Side-chain preferences of a minibinder against an Ignavibacterium album nucleotidyltransferase

The binder covers a surface of the Ignavibacterium album nucleotidyltransferase made of helices, short strands and loops, where hydrophobic patches lie among charged side chains. It is an 84-residue minibinder that meets this surface mainly through its first and third helices.

Target sequence: MKIDKEYILKFLRHNKNFLRKEFGVTEISLFGSFARGEETEDSDIDLFVDMPPDLHKLLSLIEFLENNLKRKIDIVRNREYLKQRLVRRIQEEKISA

Starting binder sequence: SKHQRFIAFMERQIRDLEREAGRDPRLRERVEEMRRILRVIKDIARKIEAGRASSEDFQRLQAQQFRVVAIKEEHRLRIKEQRQ

A model of the two together, with the target as the first chain:
């Protein structure tokens, strides 16, 4: 099965209500190599997520996505004290689901 | 237990970062910091399993868990920035 940004975004959009109800996800965006169309067979799926600071829900979200997308998931939770230099790249390339 | 799930998750994250670090001294320093924090988390988890954890232990556990996750997330962003 080939996974690209269109597949990932369709999956996230289809499951948007489930992600909100089960994990408290209010916004989720794809960034990194998949968002740029530069992914390889070994690329992680990079996601920028608005959700509560709940570590149990964060781990459960990662497990759900890895089980369904069959790729390692790398989540960065949006929070107030992220360094702006690092966040700028995400804002420029992210694609909101 | 949920503490063992968290420990296993962070061990995987640390191993992945260690493989990516190679000889980069800044990344190796981050890995060492994460290992120190995880050791504290493991020590507290053992106290919880033995029924010997104080309320301060539970508060410290939560703080250390958030700290090690934040280090991983910030470092992941830095690696993505450097690849560009």
């Amino acid at each position: 099965m080939k996974i690209d940004k269109e597949y990932i975004l369709k999956f996230l959009r289809h499951n948007k209500n489930f992600l909100r109800k089960e994990f408290g996800v209010t916004e989720i965006s794809l960034f990194g190599s998949f968002a740029r169309g530069e992914e390889t067979e070994d690329s992680d799926i990079d996601l920028f997520v608005d959700m509560p600071p709940d570590l149990h829900k964060l781990l459960s979200l990662i497990e759900f996505l890895e089980n369904n997308l069959k790729r390692k998931i790398d989540i960065v939770r949006n929070r107030e004290y992220l360094k702006q230099r690092l966040v700028r790249r995400i804002q420029e390339e992210k694609i909101s689901a | 237990s949920k503490h063992q799930r968290f420990i296993a998750f962070m061990e995987r994250q640390i191993r992945d970062l260690e493989r990516e670090a190679g000889r980069d001294p800044r990344l190796r320093e981050r890995v060492e910091e994460m290992r120190r924090i995880l050791r504290v988390i493991k020590d507290i988890a053992r106290k919880i399993e033995a029924g010997r954890a104080s309320s301060e232990d539970f508060q410290r556990l939560q703080a250390q868990q958030f700290r090690v996750v934040a280090i991983k997330e910030e470092h992941r962003l830095r690696i993505k920035e450097q690849r560009q």

All structures and effects described here are computed, by comparing predicted interfaces, and none is measured. Each variant is judged against the parent sequence, the best design up to that point. Residues belong to the binder unless assigned to the target.

1. In this binder, F66A with R76K is predicted to reduce binding. In the parent, helix 3 rests F66 against target P53 and L55, while R76 forms salt bridges with target D44 and D74. Alanine removes the ring and lysine offers fewer hydrogen-bond donors, but the variant cannot be placed reliably, so its contacts are unknown. Neither substitution is kept.

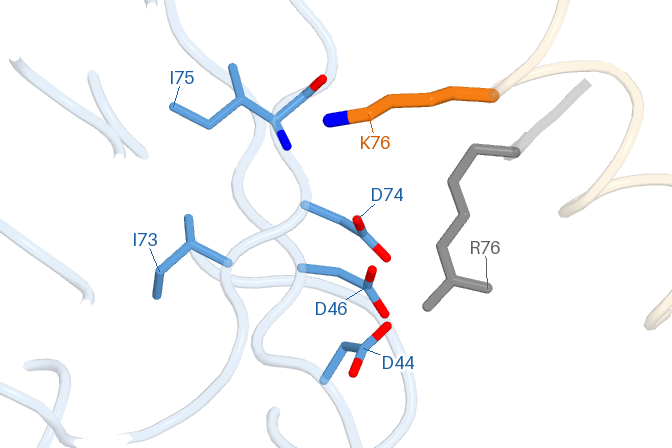
R76K near target D44, D46 and D74, with the old side chain gray, the new one orange and target residues blue. Only one of the repeated predictions is pictured each time, with dashes for its possible hydrogen bonds; the text counts only contacts that most of the models share.

2. E81F registers as a large upgrade to predicted binding. Late in helix 3, the glutamate pairs with target R85. Phenylalanine instead lies against target F31, R89 and I90, and its backbone hydrogen-bonds to that arginine. Covering this hydrophobic patch is probably worth more than an exposed salt bridge. The variant becomes the parent sequence.

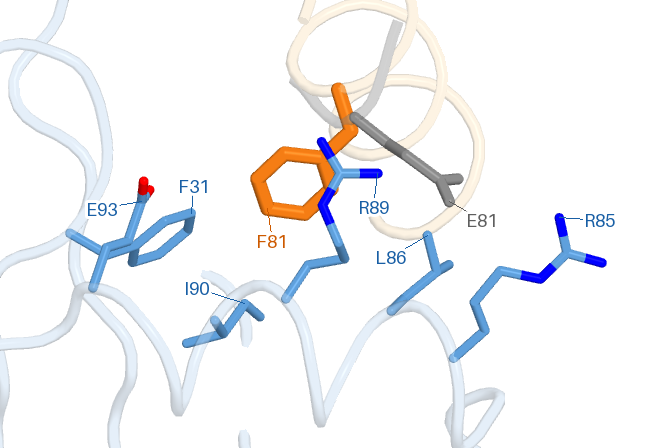
E81F with target F31, R85, R89 and I90.

3. The K72P and R78S pair seems to hurt modelled binding severely. In helix 3, K72 only grazes target I75 and R78 sits near the like-charged target K83. Neither replacement makes a lasting contact, and L77 loses target I90. Proline probably distorts the helix, although the two effects cannot be separated. Both are discarded.

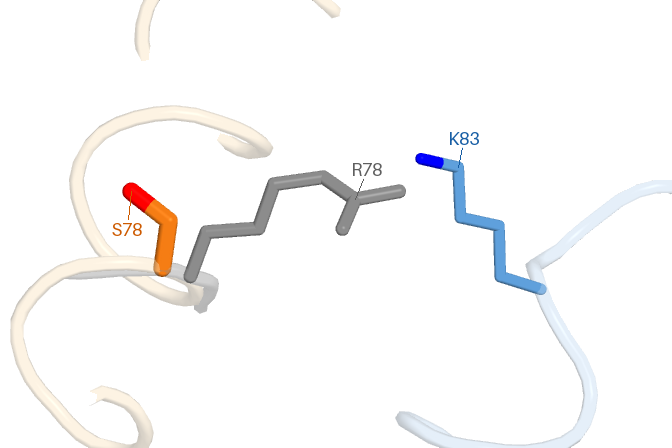
R78S beside target K83.

4. Predicted binding under F9Y and Q13E is improved. In helix 1, tyrosine keeps the phenylalanine's contacts with target L59 and I62. Q13 has no steady partner, whereas glutamate bridges to target K72, despite approaching the acidic target D74. The added charge pair is a plausible cause, but neither substitution is tested alone. Both enter the parent sequence.

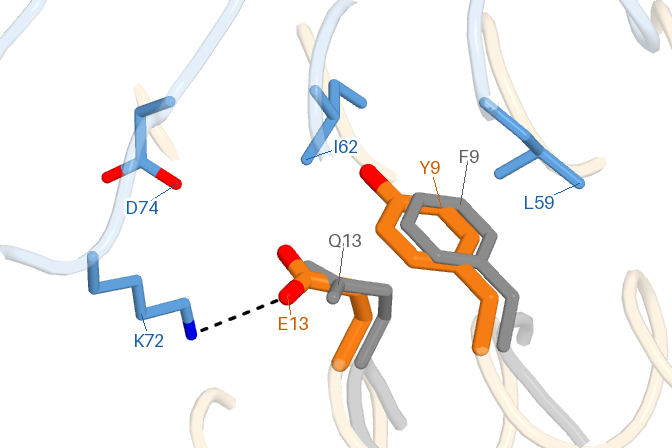
F9Y and Q13E with target L59, I62, K72 and D74.

5. With L77P, predicted binding gets much worse. The helix 3 leucine nestles among target F31, V76, L86 and I90, of which proline reaches only F31 and L86. Poorer filling and a broken backbone hydrogen bond probably outweigh the new salt bridges from R76 and K80 to target D44. Leucine stays.

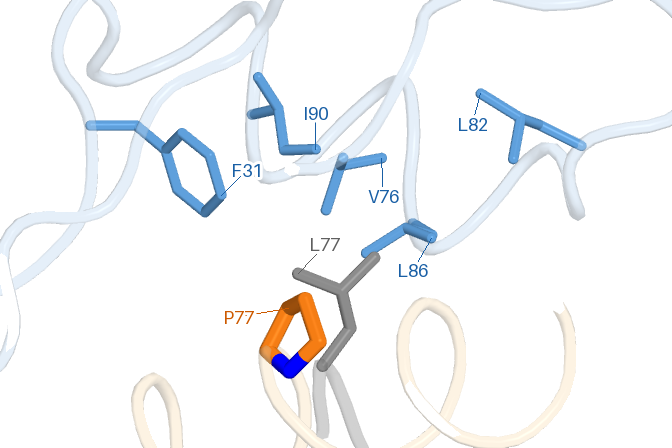
L77P among target F31, V76, L86 and I90.

6. In this binder, E73P sharply reduces computed binding. The helix 3 glutamate leans on target V76 and forms a salt bridge with target R79. The variant yields no trustworthy arrangement of the complex, so loss of the charge and distortion of the helix both remain possible explanations. It is rejected.

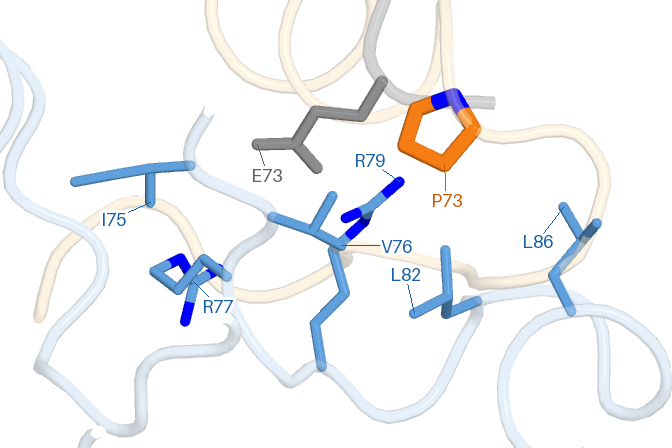
E73P, laid onto the parent's pose, near target V76, R77 and R79.

7. F6L amounts to a major downgrade in predicted binding. The helix 1 phenylalanine touches target L59, and leucine touches both L55 and L59 of the target. These contacts do not explain the loss, though the ring may help support the binder's own fold. The parent is unchanged.

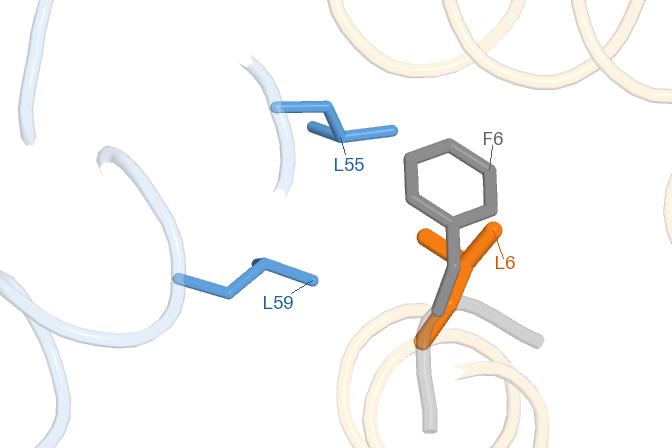
F6L beside target L55 and L59.

8. The A70I substitution seems to do little to modelled binding. The helix 3 alanine only brushes target R79, whereas isoleucine sits firmly against it. Extra hydrophobic bulk beside this charged loop residue apparently earns little, and the substitution is not adopted.

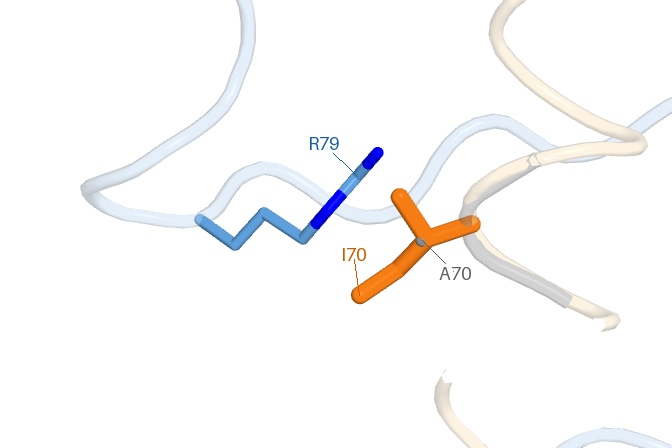
A70I next to target R79.

9. Predicted binding under F6L and F81D is strongly impaired. L6 again touches target L55 and L59, while aspartate trades the ring's contacts with target F31, L86, R89 and I90 for a salt bridge to target R85. The binder shifts, and F66 leaves target P53 and L55. Because F6L is damaging alone, the aspartate's share is uncertain. Neither is retained.

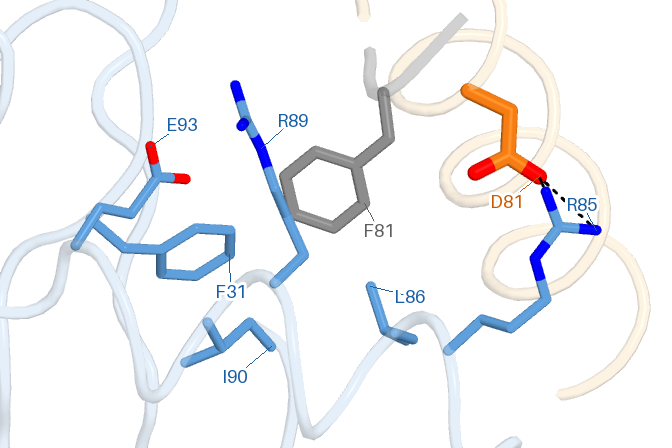
F81D with target F31, R85, L86, R89 and I90.

10. For F6I, computed binding falls steeply. Isoleucine reaches target L55 and H56 as well as L59, the phenylalanine's partner, but R5 loses its hydrogen bond to target H56 and R76 its salt bridge to target D74. Both aliphatic replacements fare badly despite touching more of the target, which suggests that the ring's shape matters. F6 remains.

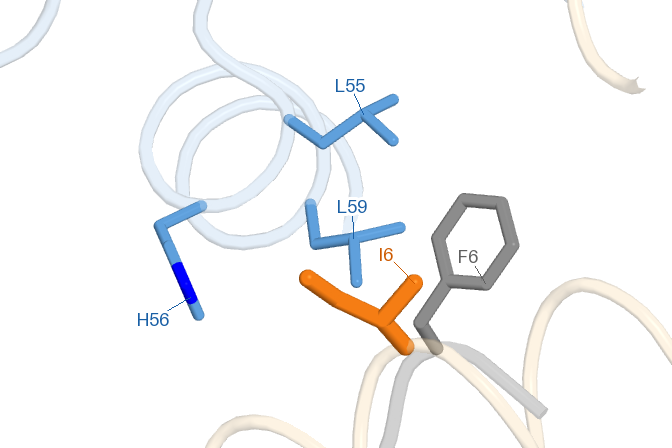
F6I against target L55, H56 and L59.

11. In this binder, K2A with L77D is expected to reduce binding greatly. Position 2, early in helix 1, skims target H56 with either side chain. Aspartate keeps only target L86 of the leucine's four partners, and F81 loses target F31 and I90. A charge in this hydrophobic patch is the likelier cause, and the pair is dropped.

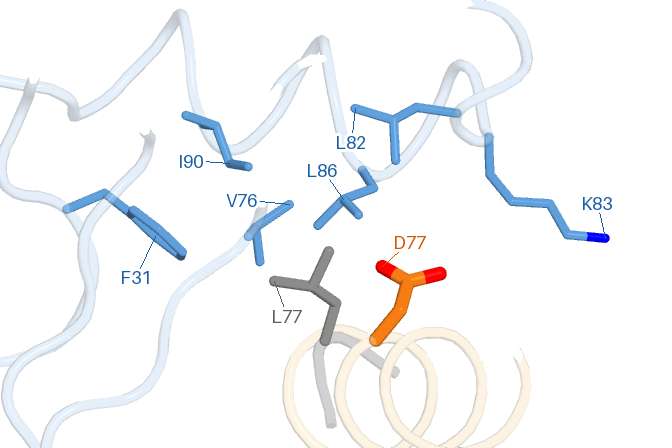
L77D among target F31, V76, L86 and I90.

12. K2F with E56A counts as an upgrade to predicted binding. Where lysine scarcely meets target H56, phenylalanine spreads across target L55, H56 and L59. Position 56, in helix 3, has no lasting target contact in either form. The new aromatic cover plausibly outweighs the loss of R5's hydrogen bonds to target H56 and S60 and of F6's contact with target L59, although a contribution from E56A is not excluded. Both join the parent sequence.

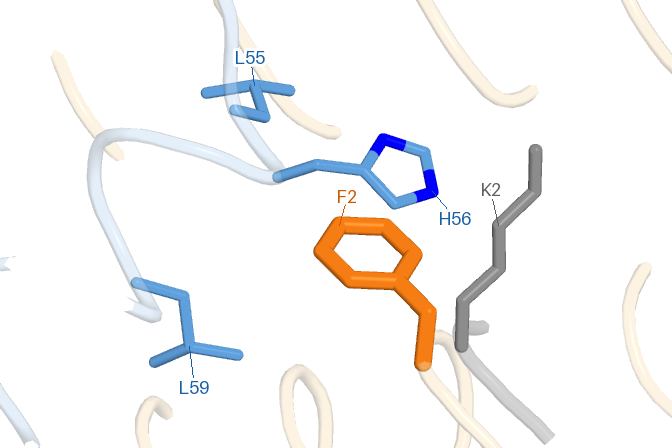
K2F with target L55, H56 and L59.

13. The R5L and Y9W pair seems to hurt modelled binding badly. Both helix 1 positions keep touching target L59, but leucine forfeits the arginine's salt bridge to target E63, and tryptophan loses the tyrosine's contact with target I62. The missing charge, a poor fit of the larger ring, or both could be responsible. The parent stands.

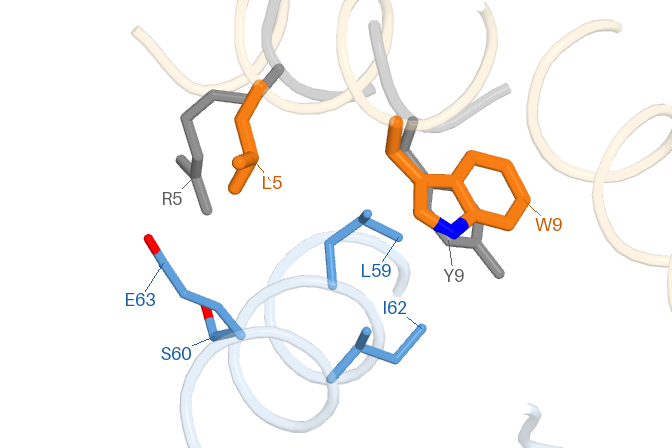
R5L and Y9W near target L59, I62 and E63.

14. Predicted binding under E13S and F81V is impaired. Serine gives up the salt bridge to target K72. Valine retains the contact and backbone hydrogen bond with target R89 and touches target L86, but misses target F31 and I90, presumably because it is too short. Either loss could matter, and neither substitution is carried forward.

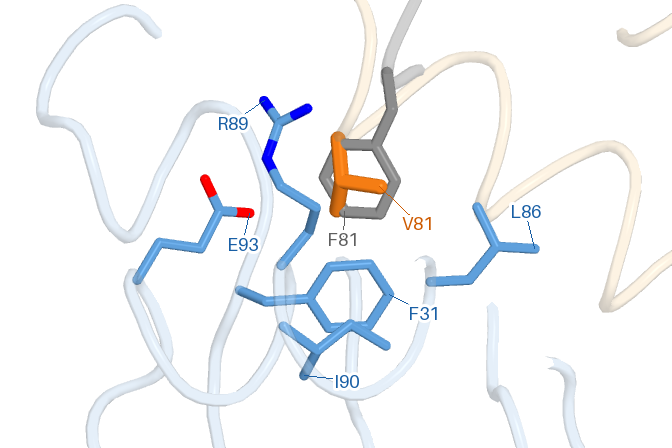
F81V with target F31, L86, R89 and I90.

15. With F66H and R78E, computed binding stays about where it was. Histidine preserves the ring's contacts with target P53 and L55. Glutamate replaces a like-charge approach to target K83 with salt bridges to target K83 and R85, and touches target L86. However, Q65 loses target L55 and F81 its backbone hydrogen bond, so gains and losses may cancel. The parent is retained.

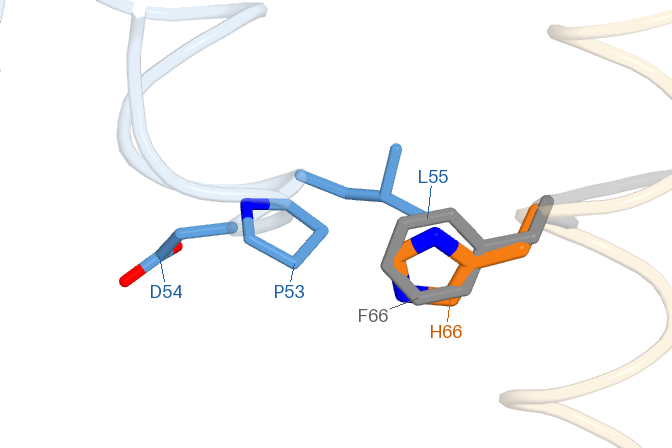
F66H beside target P53, D54 and L55.

16. In this binder, E13K with L77F is predicted to reduce binding. Lysine exchanges the salt bridge to target K72 for one to target D44 and a hydrogen bond to the backbone of target I73. Phenylalanine keeps only target L86 of the leucine's four partners, suggesting that the ring fits poorly, though the charge reversal may also contribute. Both are set aside.

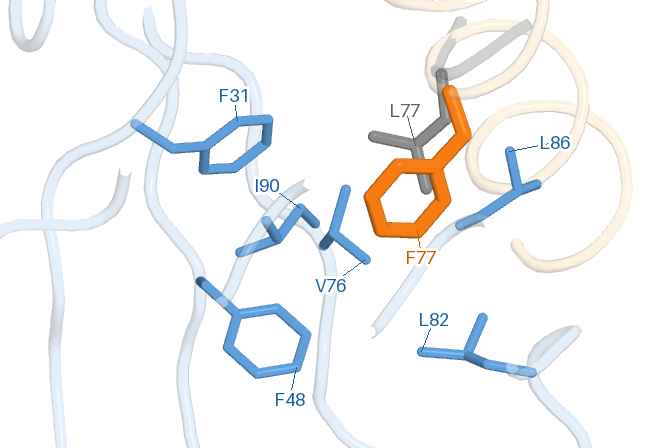
L77F among target F31, V76, L86 and I90.

The best design overall is variant 12, which carries K2F, F9Y, Q13E, E56A and E81F. Its interface is modelled with confidence, and it is predicted to bind far better than the starting design.

Final binder sequence: SFHQRFIAYMEREIRDLEREAGRDPRLRERVEEMRRILRVIKDIARKIEAGRASSADFQRLQAQQFRVVAIKEEHRLRIKFQRQ

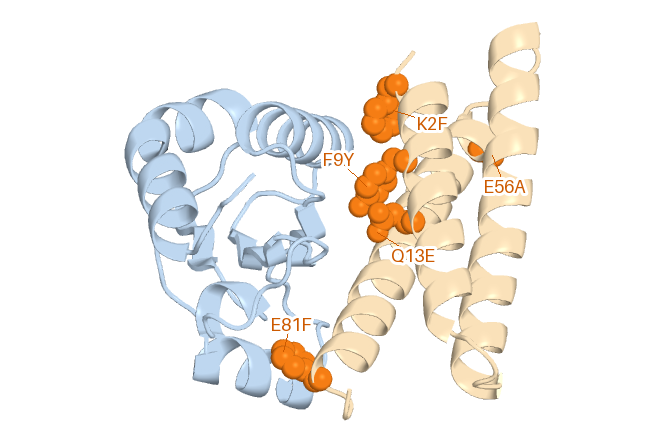
The final complex, with the target pale blue, the binder pale orange and side chains that differ from the start shown as orange spheres.

On this target, the predictions favor covering two hydrophobic patches with well-fitted side chains. The patch around target F31, V76, L86 and I90 suits leucine at binder position 77 and phenylalanine at 81, the clearest single gain. The patch around target P53, L55, L59 and I62 suits rings, namely F2, Y9 and F66, with histidine apparently tolerated at 66. Position 6 also favors phenylalanine, although it makes no steady target contact in the final model.

Around these patches, the favored design matches charges: R5 and R12 with target E63 and E66, E13 and D16 with target K72, E73 and E74 with target R79 and K83, and R76 and K80 with target D74 and D46. These pairs are mostly not tested in isolation. The predictions argue against proline in helix 3, aliphatic replacements at 6 and acidic residues at 81, and, less directly, against charge or larger rings at 77 and tryptophan at 9. Added contacts alone do not ensure better predicted binding.